# Editing a minibinder against a DUF4258 domain-containing protein

The target is a DUF4258 domain-containing protein from Methanomicrobia.

Target sequence: MVMIEYYKHAEDQIKERMIRKEEVEMTIKNPIEVVNGRDDRKIAHKVFDDKVLRVIYEKEDDKIIVVSAYRTNPRRYSRR

Starting binder sequence: MIKYKIAYLEEILDDIAEPSTSEEAKRKSRSYLSQIEKAKGSEDGQHAVYNKLAKSVEKLLQEDLALPQ

Co-folded model of the target and the binder:
């Protein structure tokens, strides 16, 4: 079982962008793709309503800490 | 912490700078990334570049989202 936590800044951004924590956690648990970001962060992708949700997180032992999340254009991710 | 605000901008810009994005958006993304890299030497520099670029990066993201699929 993995614990998912959020930096305060990430929680504020997610609320401001009308992203649900449920969508973020679904993306982390069952992504269409996970890639490496800067500074050893991971980025998970999942499609919602014809947009891709990108979730940037750090993985530490048995927990994941969400750094940020935002929606982006699916054209770049529809087939990888 | 300022580093997470910078990380947010960088991940958006890296995404927009992908080869399939418009040439104008790619040029802007690369320019903004270069400015961020030049500022990474100090926390004051990172605050300054975030304050300078945050709205521009958000605008670029919203314009990209508005493109038809």
């Amino acid at each position: 079982m993995v614990m998912i936590e959020y930096y305060k800044h990430a929680e504020d951004q997610i609320k401001e962008r009308m992203i649900r924590k449920e969508e973020v956690e679904m993306t982390i648990k069952n992504p269409i793709e996970v890639v490496n970001g800067r500074d050893d962060r991971k980025i998970a992708h999942k499609v919602f309503d014809d947009k891709v949700l990108r979730v940037i997180y750090e993985k530490e032992d048995d927990k994941i800490i969400v750094v940020s999340a935002y929606r982006t254009n699916p054209r770049r991710y529809s087939r990888r | 912490m300022i580093k997470y605000k910078i990380a947010y901008l960088e991940e958006i810009l890296d995404d927009i700078a992908e080869p399939s994005t418009s040439e104008e958006a790619k040029r802007k993304s690369r320019s903004y990334l270069s400015q961020i890299e030049k500022a990474k030497g100090s926390e004051d520099g990172q605050h300054a570049v975030y304050n300078k670029l945050a709205k521009s990066v958000e605008k670029l993201l919203q314009e990209d989202l508005a493109l038809p699929q």

All structures and outcomes here are computed predictions, plausible but unverified by measurement.

## Round 1: D14E

Asp14, on helix 1 of the binder, forms a salt bridge with target Arg38. Relative to the starting design, our first baseline, D14E is predicted to disfavor complex formation. The variant has no reliable placement on the target, so its contacts can't be read. Since the charge is unchanged, the extra length or flexibility may be the cost.

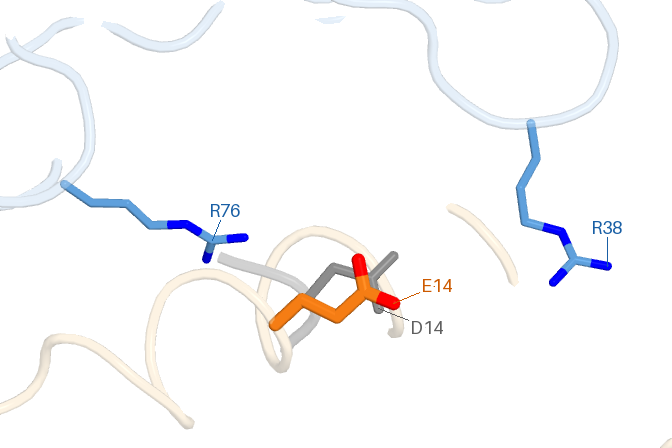
D14E beside target Arg38 and Arg76, with the old side chain gray, the new one orange and target residues blue. The close-ups each come from a single predicted structure, whose polar contacts are dashed; the text goes by what most predictions agree on, which may be fewer bonds.

## Round 2: Y4F, I12W and P68W

Binder Tyr4 hydrogen-bonds to target Tyr7 and rests against Tyr7, Arg41 and Val67. Ile12 lies on target Tyr70, and loop residue Pro68 grazes target Arg75. According to the prediction, these edits make the binder worse at holding the target. No clear binding mode emerges. The lost hydroxyl or either bulky tryptophan could be responsible.

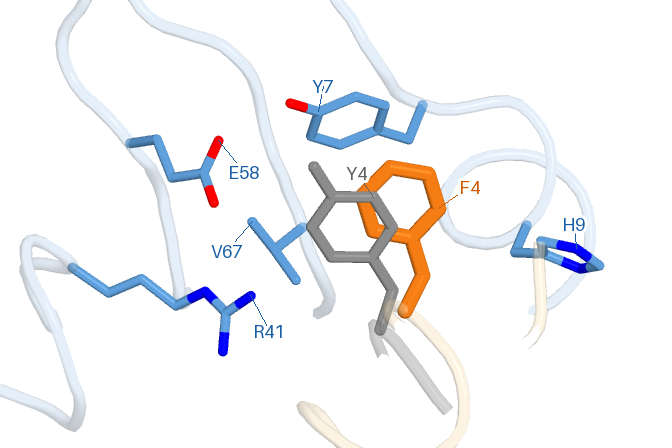
Y4F among target Tyr7, His9, Arg41, Glu58 and Val67.

## Round 3: E58Q

Binder Glu58, on helix 3, only just reaches target Arg17. Adding E58Q should make binding no different, so the baseline stays. Gln58 hydrogen-bonds to Arg17, while binder Glu18 comes off target Arg76. The charge at position 58 seems dispensable in this background.

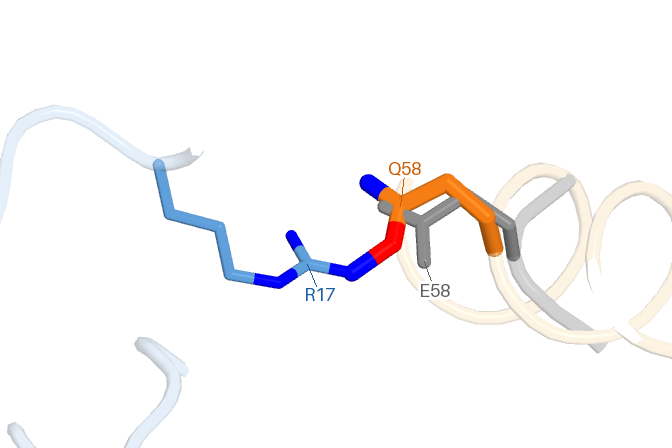
E58Q next to target Arg17.

## Round 4: E11I, D14Q and L65A

Binder Glu11, on helix 1, pairs with target Arg54, lies against Ile43 and Ile56, and hydrogen-bonds to the Arg38 backbone; its own backbone bonds to Tyr70. Asp14 pairs with target Arg38, and Leu65, on helix 3, contacts target Lys51 and Thr72. The edited binder is expected to grip the target less tightly. Its pose is uncertain, but removing two carboxylates that face arginines is a plausible cause.

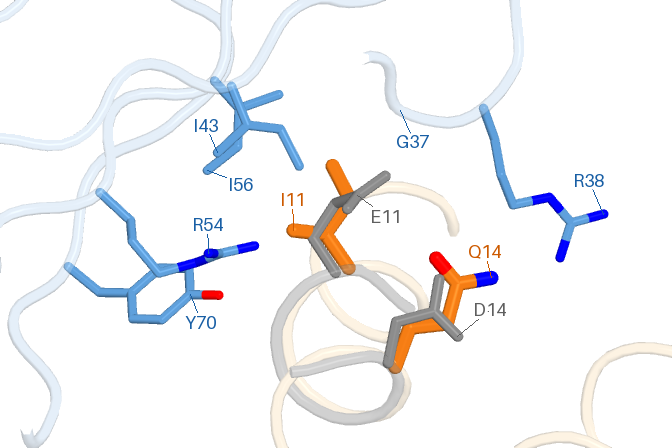
E11I and D14Q with target Gly37, Arg38, Ile43, Arg54, Ile56 and Tyr70.

## Round 5: S20M

Ser20, in a binder loop, brushes target Arg76. Bearing S20M, the binder is predicted to bind with essentially unchanged strength, and the edit is not kept. Met20 merely skims target Arg75 and Arg79, while Arg76 loses its packing with binder Glu18 and its bond to the Asp15 backbone. The methionine probably stays too exposed to contribute.

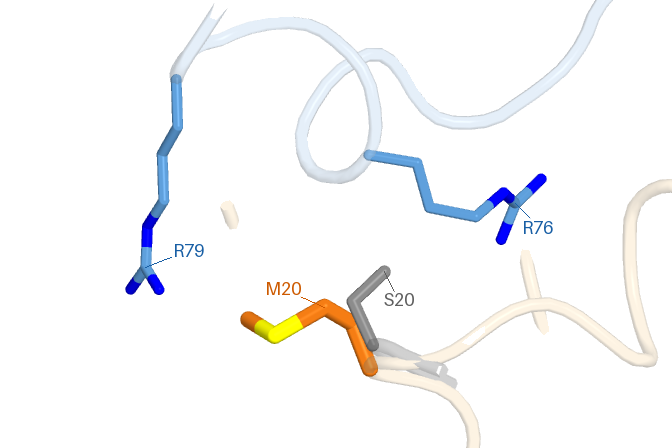
S20M near target Arg76 and Arg79.

## Round 6: D15Q, E18W and L61K

Binder Asp15, on helix 1, forms salt bridges with target Arg54 and Arg76 and hydrogen bonds with Thr72 and Tyr77. Glu18 leans on target Arg76, and Leu61, on helix 3, on target Tyr70. In the model, this variant binds far less strongly than the baseline and finds no dependable pose. Removing two acids and adding a lysine likely suits this basic surface poorly, though no single edit can be blamed.

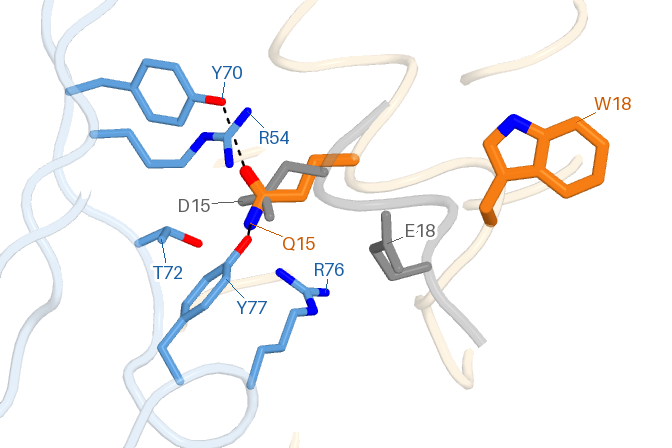
D15Q and E18W with target Arg54, Tyr70, Thr72, Arg76 and Tyr77.

## Round 7: Y4M

Binder Tyr4, on helix 1, sits against target Tyr7, Arg41 and Val67, hydrogen-bonding to the first. Relative to the baseline, Y4M seems to leave modelled complex formation unaffected, and Tyr4 stays. Met4 still touches Tyr7 and Val67 but loses the hydrogen bond and the Arg41 contact, suggesting that nonpolar packing is enough here.

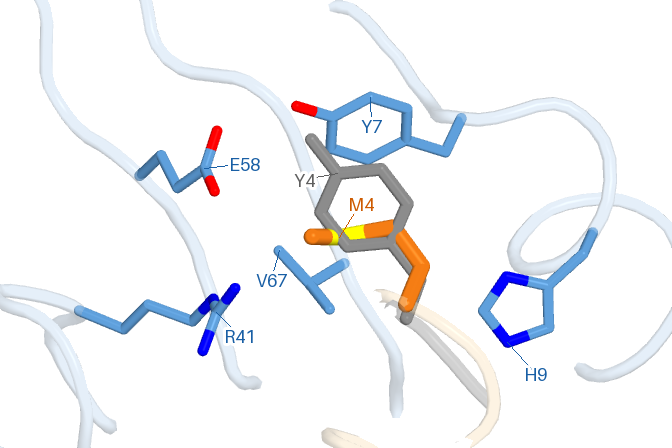
Y4M among target Tyr7, His9, Arg41, Glu58 and Val67.

## Round 8: E10R, D15I and L65Q

On helix 1, binder Glu10 pairs with target Arg38, and Asp15 with target Arg54 and Arg76. Leu65 rests on target Lys51 and Thr72. According to the prediction, the edits make the binder worse at holding the target. The new contacts are unresolved, but an arginine facing Arg38 and the loss of Asp15's charge are both plausible costs.

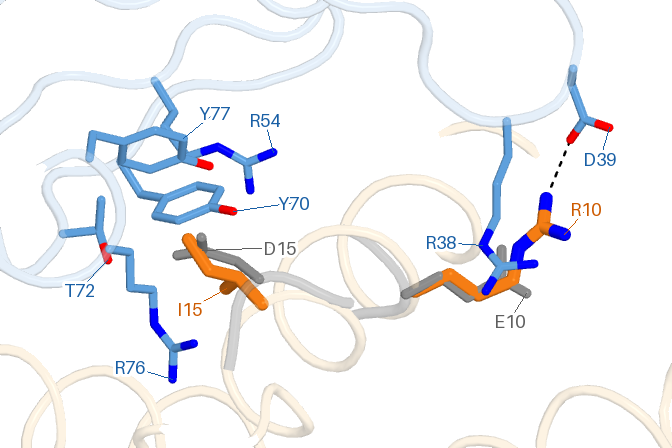
D15I and E10R with target Arg38, Asp39, Arg54, Tyr70, Thr72, Arg76 and Tyr77.

## Round 9: Y8D, E11T and T21I

Binder Tyr8, on helix 1, lies against target Arg17 and hydrogen-bonds to it. Glu11 pairs with target Arg54, and loop residue Thr21 grazes target Arg76. Adding these edits is expected to make binding much weaker. The variant can't be placed with confidence. Losing the acid at position 11 may contribute, but the combined result doesn't tell us what each edit does alone.

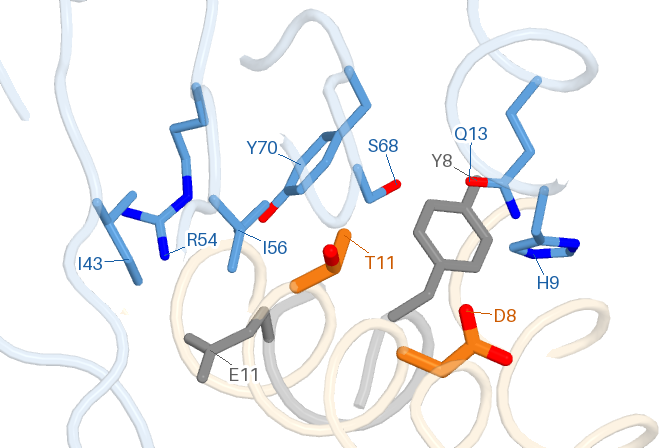
E11T and Y8D, laid onto the earlier design's pose, with target His9, Gln13, Ile43, Arg54, Ile56, Ser68 and Tyr70.

## Round 10: E11D, P19H and Q46L

Binder Glu11 contacts target Arg38, Ile43, Arg54, Ile56 and Tyr70, whereas Pro19 on helix 1 and Gln46 on helix 3 have no lasting target contact. The edited binder is predicted to grip the target more tightly, and it becomes the baseline.

Asp11 keeps the Arg54 salt bridge and the Ile56 contact, lets go of Arg38 and Ile43, and both packs against and hydrogen-bonds to Tyr70. His19 brushes target Arg75, and Leu46 stays off the interface. Target Arg76 loses its contacts with binder Glu18 and the Asp15 backbone. The shorter acid may fit better between Arg54 and Tyr70, but removing a helical proline could also help, so the credit can't be assigned.

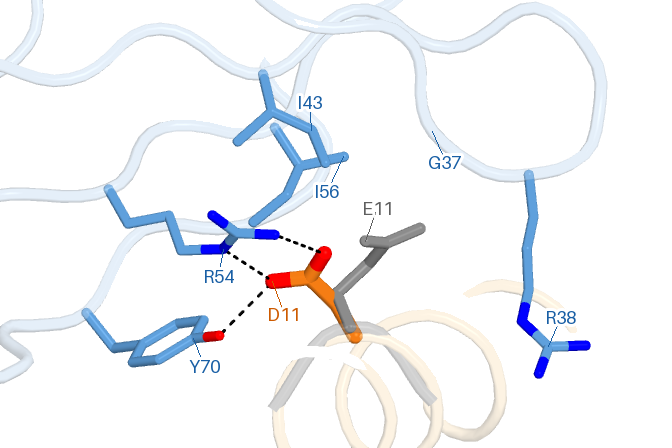
E11D with target Gly37, Arg38, Ile43, Arg54, Ile56 and Tyr70.

## Round 11: D14E, D15A and H19S

Binder Asp14 pairs with target Arg38, Asp15 engages target Arg54 and Thr72, and His19 lightly touches target Arg75. Bearing these substitutions, the binder is computed to bind far less strongly, with no trustworthy pose. D14E was already unfavorable alone, and stripping the carboxylate from position 15 probably compounds it.

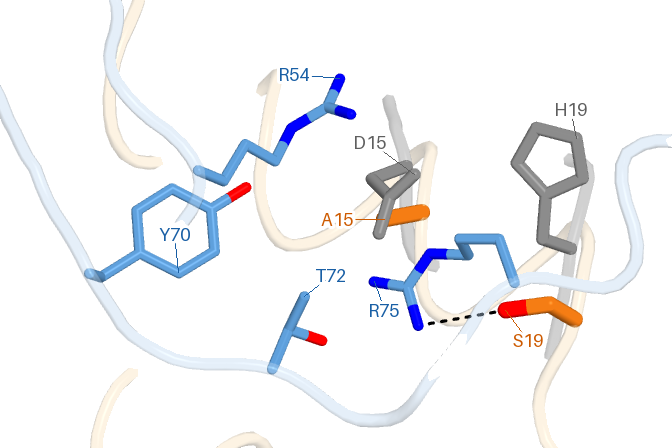
D15A and H19S with target Arg54, Tyr70, Thr72 and Arg75.

## Round 12: A54S

Binder Ala54, on helix 3, makes no persistent contact with the target. The variant is predicted to bind about as strongly as the baseline and is not carried forward. Ser54 doesn't engage the target either, which probably explains the indifference.

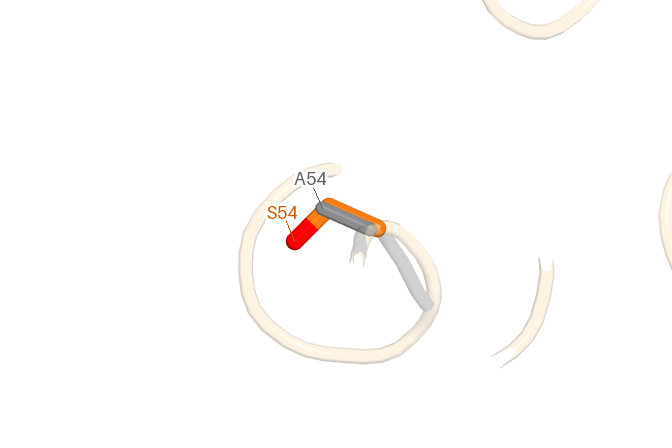
A54S, with no target residue close enough to draw.

## Round 13: L65K

Binder Leu65 now rests against target Lys51, Thr72 and Asn73, with a backbone hydrogen bond to Lys51. Relative to the baseline, L65K seems to favor complex formation in the model, and it is carried forward. Lys65 lies along target Arg71 and Thr72, while binder Asp15 loses its hydrogen bond to Thr72. Lysine can pack with its methylenes and leave its charge in solvent, but these contacts don't really explain the gain.

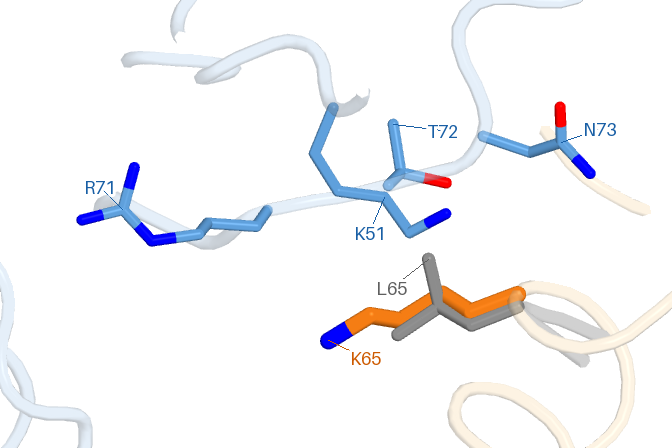
L65K with target Lys51, Arg71, Thr72 and Asn73.

## Round 14: D15T

In this baseline, binder Asp15 forms salt bridges with target Arg54, Arg75 and Arg76. According to the prediction, D15T makes the binder worse at holding the target. Thr15 touches target Arg54 and Tyr77, and binder Asp11 gains packing against Arg54, but position 15's salt bridges are gone. Packing apparently can't substitute for charge in this arginine cluster.

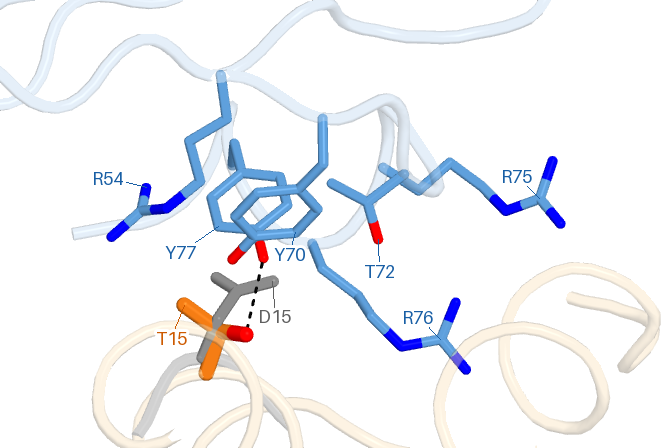
D15T with target Arg54, Tyr70, Thr72, Arg75, Arg76 and Tyr77.

## Round 15: D14W

Binder Asp14 still pairs with target Arg38. Adding D14W should, by prediction, make binding much weaker. No convincing pose remains to inspect. Tryptophan removes the charge and adds bulk; taken with D14E, this suggests that the site prefers a side chain that is both short and acidic.

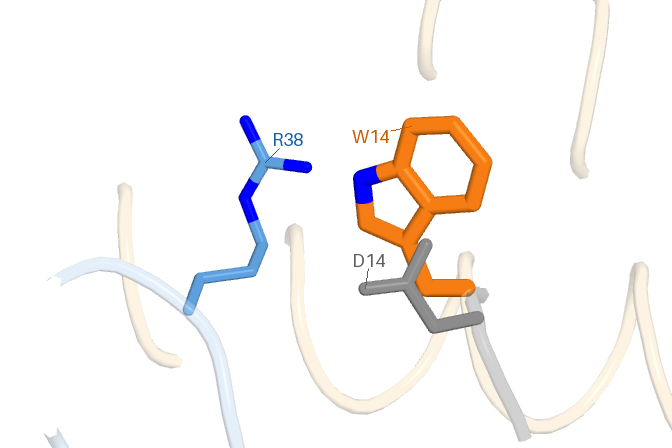
D14W beside target Arg38.

## Round 16: D11Y, D64E and K65L

Binder Asp11 pairs with target Arg54 and contacts Ile56 and Tyr70. On helix 3, Asp64 pairs with target Arg75 and bonds through its backbone to Asn73, while Lys65 lies along target Arg71 and Thr72. The edited binder is expected to grip the target far less tightly.

Tyr11 spreads over target Gly37, Arg38, Ile43 and Ile56 and hydrogen-bonds to Arg41 and the Arg38 backbone, but gives up the Arg54 salt bridge. Glu64 keeps Asn73 and loses Arg75, and Leu65 sits on Lys51 and Thr72. The binder's tail gains backbone hydrogen bonds, while its Tyr4 and Tyr8 lose some packing. The lost salt bridges and the reversal of L65K may together outweigh the new contacts.

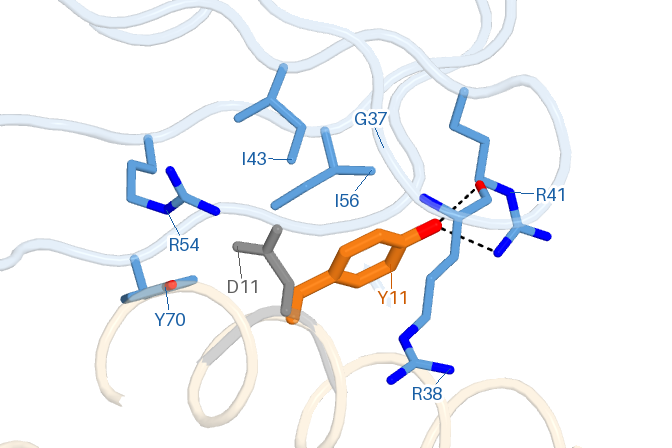
D11Y with target Gly37, Arg38, Arg41, Ile43, Arg54, Ile56 and Tyr70.

## Round 17: Y8D

Binder Tyr8 lies against target Gln13, Arg17, Ser68 and Tyr70 and hydrogen-bonds to Arg17. Bearing Y8D, the binder is predicted to bind far more strongly, and this becomes the baseline.

Asp8 forms a salt bridge with Arg17 and tucks against target His9 and Ser68, hydrogen-bonding to both. Binder Tyr4 comes off target Val67, and Lys65 off target Thr72. A compact carboxylate probably satisfies this polar site better than an aromatic ring does. The same edit was part of the large loss in round 9, which therefore likely arose from its companions or the different background.

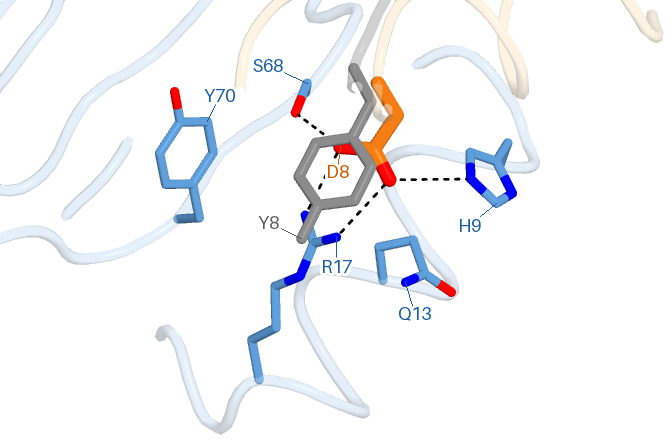
Y8D with target His9, Gln13, Arg17, Ser68 and Tyr70.

## Round 18: E37K, K40R and D64E

Binder Glu37, on helix 2, pairs with target Arg38, and loop residue Lys40 puts a like charge near that arginine. Asp64 bonds through its backbone to target Asn73. The variant is computed to bind about as strongly as the baseline, which stands.

Lys37 leaves the interface, Arg40 remains near Arg38, and Glu64 keeps the backbone bond. The binder's C-terminal end gains contacts with target Asp50, Thr72 and Asn73 but releases Lys51, and binder Asp15 loses its bond to Thr72. These changes may cancel, or each may matter little.

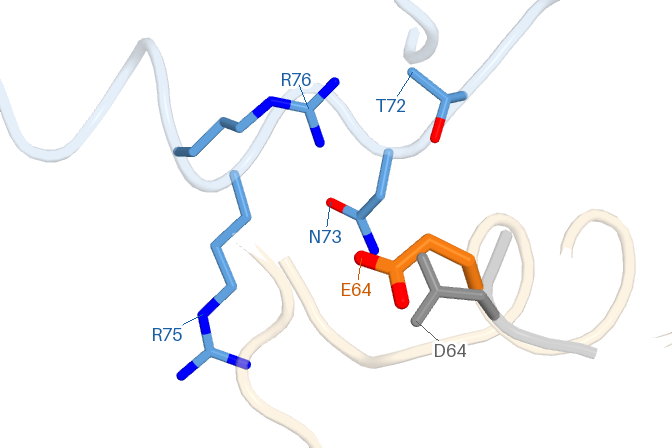
D64E with target Thr72, Asn73, Arg75 and Arg76.

## The resulting design: Y8D, E11D, P19H, Q46L and L65K

The best design is the baseline from round 17, predicted to bind far better than the start, with a confidently modelled interface.

Final binder sequence: MIKYKIADLEDILDDIAEHSTSEEAKRKSRSYLSQIEKAKGSEDGLHAVYNKLAKSVEKLLQEDKALPQ

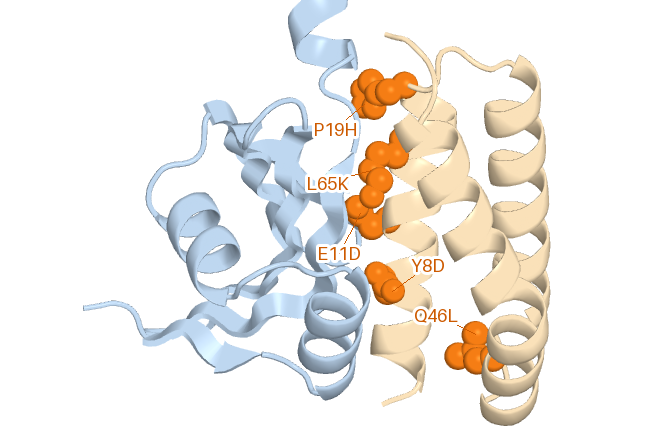
The whole final complex, with the target pale blue, the binder pale orange and side chains that differ from the start as orange spheres.

## What this target wants from a binder

The predictions favor short acidic side chains along helix 1, facing the target's arginines. Binder Asp8 meets target His9, Arg17 and Ser68; Asp11 and Asp15 share target Arg54; and Asp14, alongside Glu10, holds target Arg38. Single edits support aspartate at positions 8, 14 and 15, whereas Asp11 was only introduced with other edits.

Around these acids, the predicted interface relies on packing. Binder position 4 accepts tyrosine or methionine against target Tyr7. Binder Ile12 and Leu61 cover target Tyr70, though neither was changed alone. At position 65, lysine is favored over leucine, so the preference for negative charge is local. The edits tried at positions 20, 37, 40, 54 and 58 make little predicted difference.

The predictions argue against neutralizing the helix 1 aspartates, lengthening the side chain at position 14, or exchanging their salt bridges for aromatic bulk, even when the larger residue touches more of the target.